# Shaping a minibinder for a phage tail assembly protein

The target is a tail assembly protein from a Foxunavirus phage, possibly just one domain of it.

Target sequence: MNDNKLPDYLTESEGSVNIKLSRQADIAGAKVQTLKMREPLVRDDEAAQLSANGNGTAYEMTLFANLLDVSVDDLRNLTTRDYRRIAAAYGRFTD

Starting design: MSRELREKIRELFSKLAEKAMEKGVGDEDIVKLEKYFRKMMRALRRGDIRSAVRYAKKFLELFFKLMQ

Structure prediction before any mutation:
Amino acid sequence: MNDNKLPDYLTESEGSVNIKLSRQADIAGAKVQTLKMREPLVRDDEAAQLSANGNGTAYEMTLFANLLDVSVDDLRNLTTRDYRRIAAAYGRFTD
Amino acid sequence: MSRELREKIRELFSKLAEKAMEKGVGDEDIVKLEKYFRKMMRALRRGDIRSAVRYAKKFLELFFKLMQ
Repeated sequence: MNDNKLPDYLTESEGSVNIKLSRQADIAGAKVQTLKMREPLVRDDEAAQLSANGNGTAYEMTLFANLLDVSVDDLRNLTTRDYRRIAAAYGRFTD
Repeated sequence: MSRELREKIRELFSKLAEKAMEKGVGDEDIVKLEKYFRKMMRALRRGDIRSAVRYAKKFLELFFKLMQ
């Protein structure tokens, strides 16, 4: 995991990254303000590529949805600020 | 399950999560409570009552532990 200083909305925990959203979001009908991203594996990347069928936007949203255990529609309904927080969490797993 | 009952369950568990936040429980515990809340609501939407009950129990067990 990346050793750089974390943004205040990210916390690393047991190989996962916890994300504090900037506001409550409706995820599966629950109003929540946190999400947890599990560490991506190569198979997660493979599954997202197969599901996306060559669509790069679909690839990223599918990957993040799987890692967060949410639906792609739930991601589409987030603010762009909160989507960037999710992307930042993903960046913690890459060099 | 009726939409009205699902909404009452949503309101109840939303208020419980709020109480945990007001008590100042740790961030990791809030993440767990909200995960169980999401999983319960997803199960209710699917009509999967067994899973919904399982996640509701996990939520409530953690909630009451934290409120001690």

This 68-residue helical binder meets the target mainly through helix 2, which lies across several strands and neighbouring loops, with support from helix 1. All structures and outcomes here are computed predictions, not laboratory measurements.

Each candidate carries a few swaps in the binder and is compared with the template, the best design so far.

## Helix 2 along the target's strands

Which way do V31T and E34Y move the starting design?

Predicted binding is much weaker, and the candidate cannot be placed reliably. In the template, V31 rests against target N18, T34 and K36, while binder E34 hydrogen-bonds to target T34 and the Q33–T34 backbone. Threonine makes the first contact more polar, and tyrosine probably cannot reproduce the second.

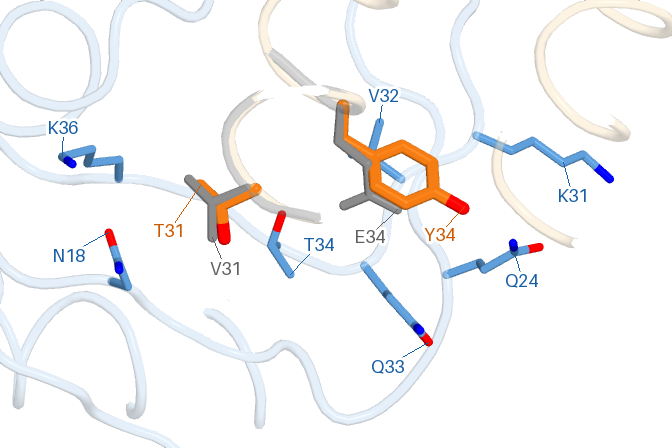
E34Y and V31T overlaid on the earlier pose near target N18, Q33 and T34, with old side chains gray, new ones orange and target residues blue. Only one of the repeated predictions is pictured each time, with dashes for its possible hydrogen bonds; the text goes by what most predictions agree on, which may be fewer bonds.

What about V31F with F37H?

The pair is expected to hurt greatly, leaving no dependable pose. Phenylalanine may be too large for valine's place on the strands, while histidine changes the ring lying against target A30. Either could be responsible.

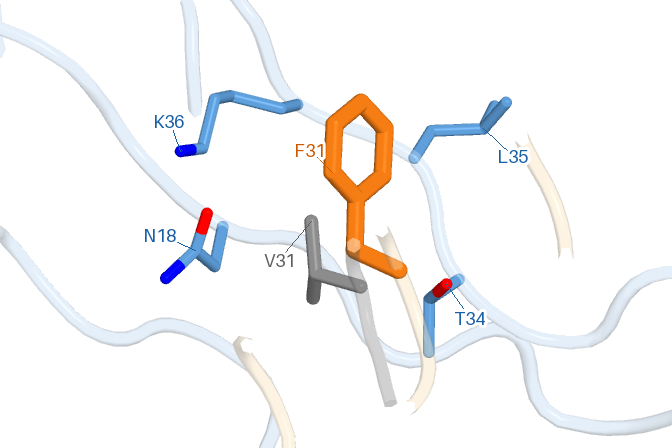
V31F beside target N18, T34, L35 and K36.

How does E34Y fare alongside M41F?

This is predicted to weaken binding sharply, and the docking becomes uncertain. The glutamate's hydrogen bonds are again at stake, and a rigid ring replaces the flexible methionine that covers target G29 and A30.

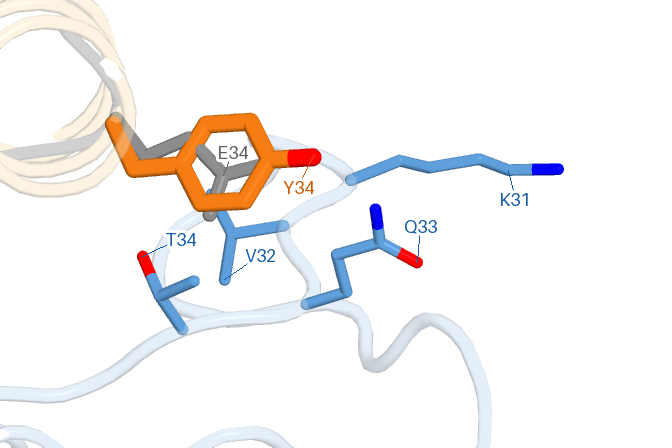
E34Y laid onto the earlier pose beside target K31 through T34.

## Around the target's loops

What follows from R10W, E28D and R38W?

Predicted binding falls steeply, with no convincing arrangement. In the template, R10 and R38 hydrogen-bond to the backbone of target G29 and D69 respectively, and binder E28 reaches target S13, N18 and K36. Tryptophan lacks arginine's charge and flexibility, though no single swap can be blamed.

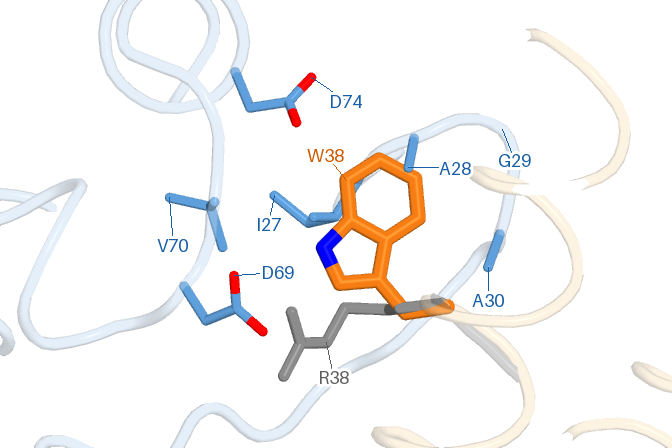
R38W on the earlier pose, near target I27, A30 and D69.

How do V31S, E34Q and F37Y compare with the template?

They are expected to hurt badly, and no clear pose emerges. Serine offers the strands less nonpolar surface, glutamine removes a charge that may strengthen the bonds to the target backbone, and tyrosine adds a hydroxyl near target A30.

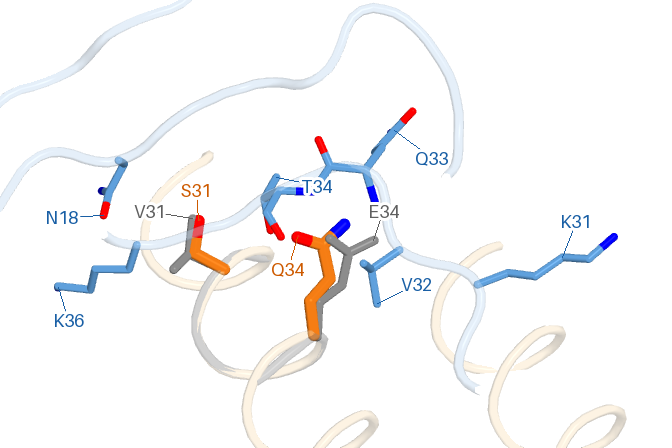
E34Q and V31S on the earlier pose, near target N18, Q33 and T34.

What happens with R10I, M21K and R45E?

Binding is predicted to be far weaker, with the binder's position unresolved. The original residues touch target G29, Q33 and A28 respectively. Isoleucine cannot make arginine's side-chain hydrogen bond, and R45E puts a negative charge near an acidic region of the target, both plausible costs.

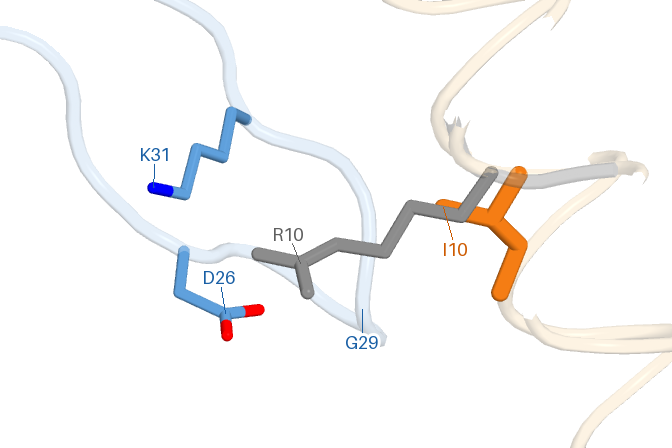
R10I superimposed on the earlier pose near target D26, G29 and K31.

And K39A with M41L?

These swaps are predicted to weaken binding greatly, again without a trustworthy pose. Alanine cannot keep lysine's salt bridge to target D69, and branched leucine may fit target G29 and A30 less well than methionine. The starting design remains the template.

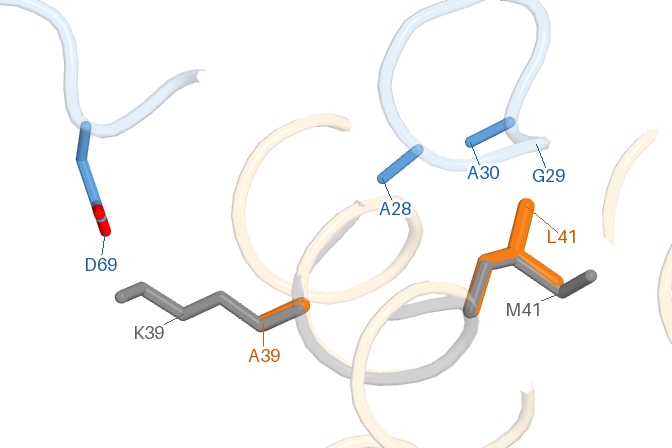
M41L and K39A on the earlier pose, near target G29, A30 and D69.

## Helix 1 and the near end of helix 2

What is the effect of E11D and E18Q?

Predicted binding is stronger, and this candidate becomes the template. One swap shortens an acidic side chain on helix 1 and the other removes a charge. Neither position touches the target consistently, before or after, so contacts do not explain the gain.

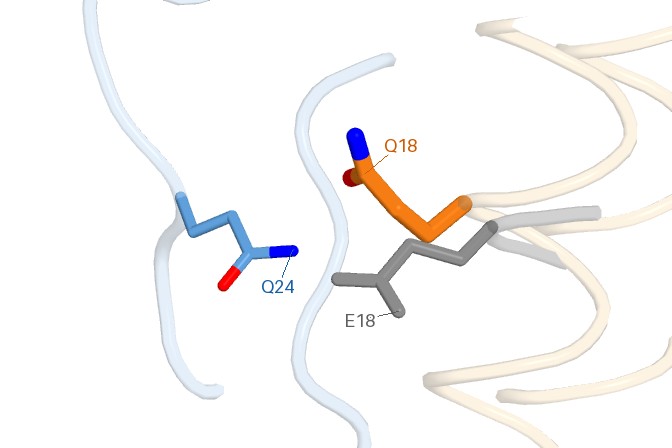
E18Q with target Q24.

Where do E28Y and I30N lead?

They are expected to hurt severely, and the complex has no settled geometry. Tyrosine cannot keep the glutamate's salt bridge to target K36 and may crowd target S13 and N18. Binder I30 only grazes target T34, but asparagine could destabilize its helix.

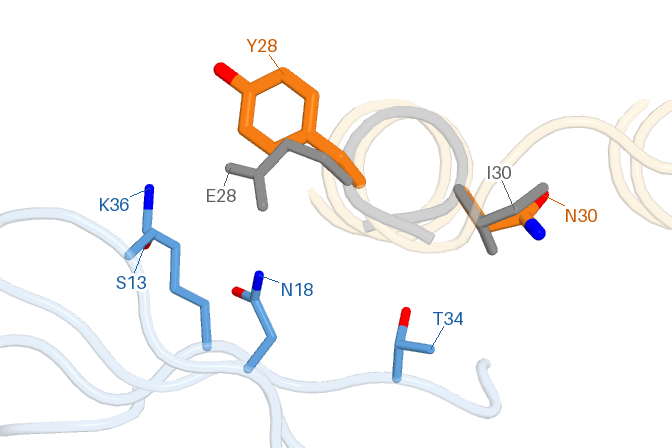
E28Y and I30N near target S13, N18, T34 and K36.

What do E28F, F37L and R42S do together?

Predicted binding is far weaker, with no reliable placement. Phenylalanine cannot hydrogen-bond to target S13 and N18, leucine reshapes the contact with target A30, and serine gives up the arginine's salt bridge to target D69.

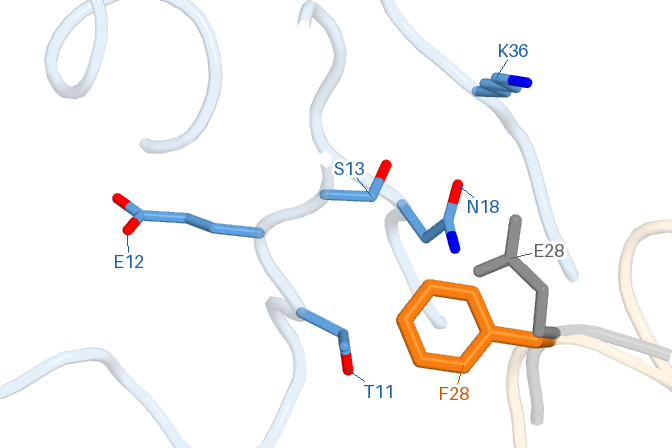
E28F near target S13, N18 and K36.

How does E28D perform with F37Q?

The pair is predicted to strengthen binding and joins the template. Binder D28 keeps the hydrogen bonds to target S13 and N18 but drops the salt bridge to K36, and binder Q37 still lies against target A30. On helix 1, R10 gains packing against target A30 and K31, and D11 pairs with that lysine. Binder K39 loses its bridge to target D69.

Closer helix 1 contact may outweigh the two lost bridges. The result also suggests that the tryptophans were the larger problem when E28D appeared earlier.

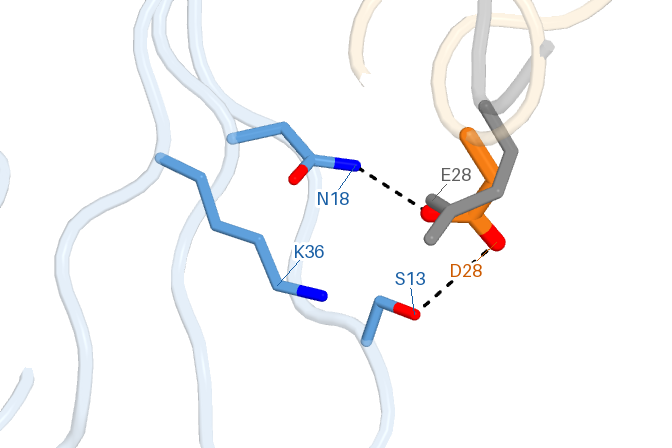
E28D beside target S13, N18 and K36.

What comes of K8A, S14A and R54K?

This set is expected to help, and all three swaps are carried forward. Binder S14 hydrogen-bonds to target Q24 and the K31 backbone. Its replacement, alanine, simply packs against target K31, while binder Q37 now bonds to that backbone. Alanine's preference for helices may contribute too. Positions 8 and 54 have no lasting target contact, and the swaps' separate shares are unknown.

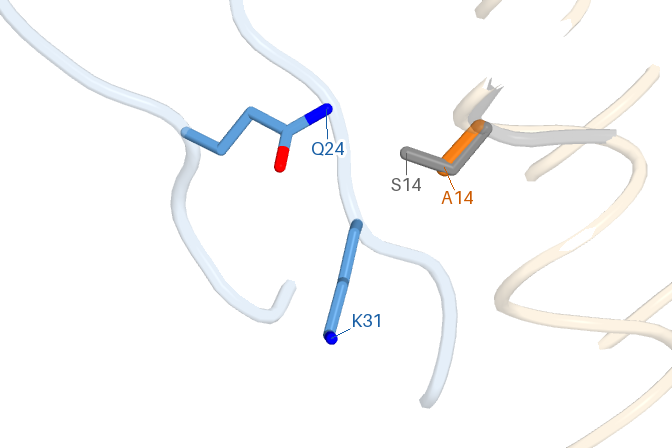
S14A near target Q24 and K31.

## Packing across the interface

How does the new template respond to R10K and V31Q?

Predicted binding is weaker. Binder K10 keeps arginine's packing and adds a salt bridge to target D26. However, binder Q31 touches target L35 and K36, giving up valine's contacts with N18 and T34, and binder R45 leaves target A28. The lost packing may matter more than the added charge pair.

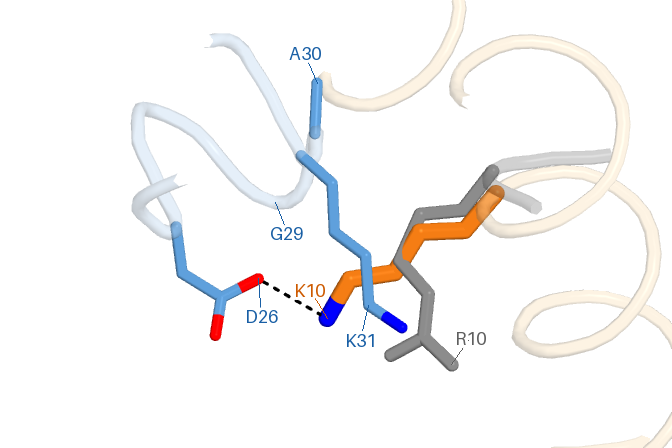
R10K near target D26, G29, A30 and K31.

What changes with I30L and R45Y?

These are expected to hurt. Binder L30 sits more fully against target T34, and binder M21 gains contact with target Q33. Meanwhile, tyrosine rests on target G29, where arginine rested on A28. That shift or the lost positive charge could be the cost, but the contacts do not settle it.

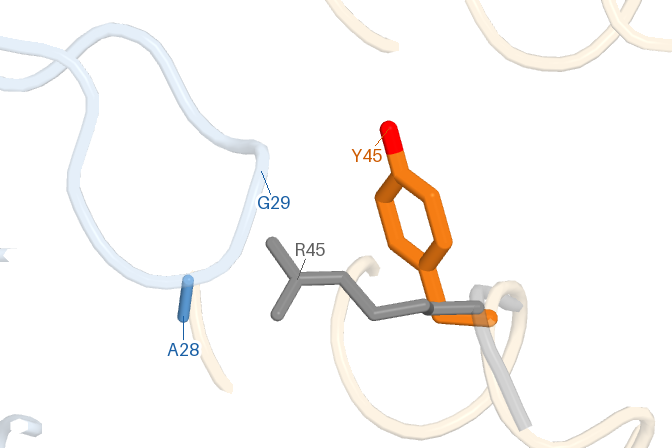
R45Y beside target A28 and G29.

How do D27S, I30F and E34A turn out?

They are predicted to weaken binding drastically, with no credible docking. Serine shortens the residue that hydrogen-bonds to target T11, phenylalanine adds bulk near target T34, and alanine removes the glutamate's means of bonding to the Q33–T34 backbone.

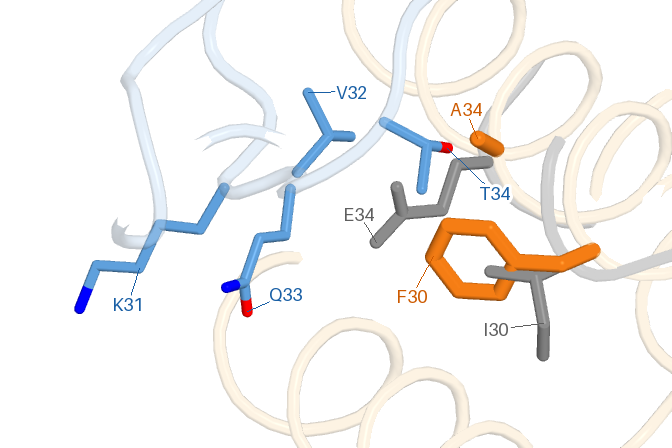
E34A and I30F on the earlier pose beside target K31 through T34.

What is the outcome of M21K with R38Y?

Predicted binding is weaker. Position 21 only brushes the target either way. Tyrosine keeps arginine's contact with target I27, trades V32 for L35 and V70, and bonds to the L68 and D69 backbone. Binder K39 and R42 also gain salt bridges to target D69. Yet binder R10 loses target G29 and A30, and binder D27 loses its bond to target T11, suggesting a shift toward one edge at the expense of others.

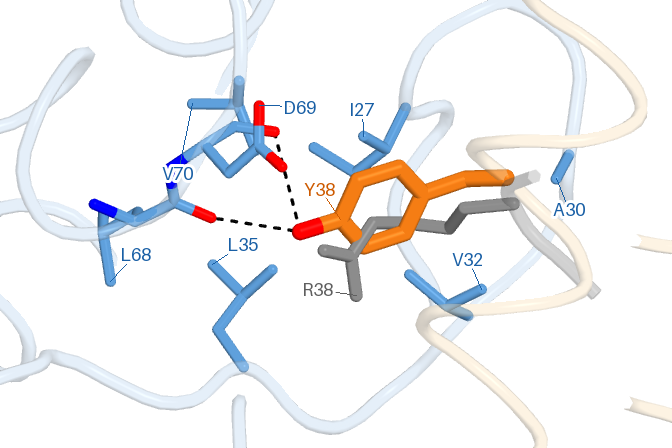
R38Y among target I27, V32, L35, L68, D69 and V70.

## The whole interface

The best design combines K8A, E11D, S14A, E18Q, E28D, F37Q and R54K. It has a confidently modelled interface and far stronger predicted binding than the start.

Final design: MSRELREAIRDLFAKLAQKAMEKGVGDDDIVKLEKYQRKMMRALRRGDIRSAVKYAKKFLELFFKLMQ

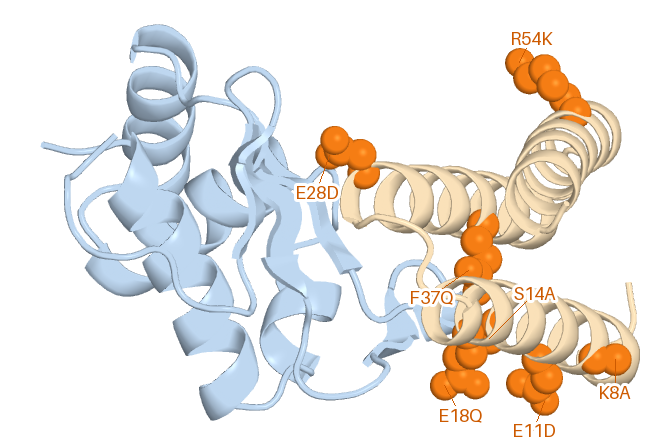
The final complex, with the target pale blue, the binder pale orange and side chains that differ from the start as orange spheres.

Because swaps always came in groups, preferences at individual positions are inferences.

At the centre, the predictions favor a compact, nonpolar V31 against target N18, T34 and K36, with binder E34 bonding to the target's Q33–T34 backbone. Every candidate that alters either position fares worse. Nearby, they favor short acidic side chains, binder D27 and D28, hydrogen-bonded to target T11, S13 and N18.

Around target K31, they favor binder R10 and a small A14 for packing, D11 for charge pairing and Q37 for a backbone hydrogen bond. Further along, they favor long, flexible side chains: binder R38 on target I27 and V32, M41 on target G29 and A30, and R42 and R45 on target A28, with R42 also reaching the target's D69 backbone.

The predictions argue against introducing aromatic rings on the binding face, and against chasing salt bridges to target D26 or D69 at the cost of existing packing.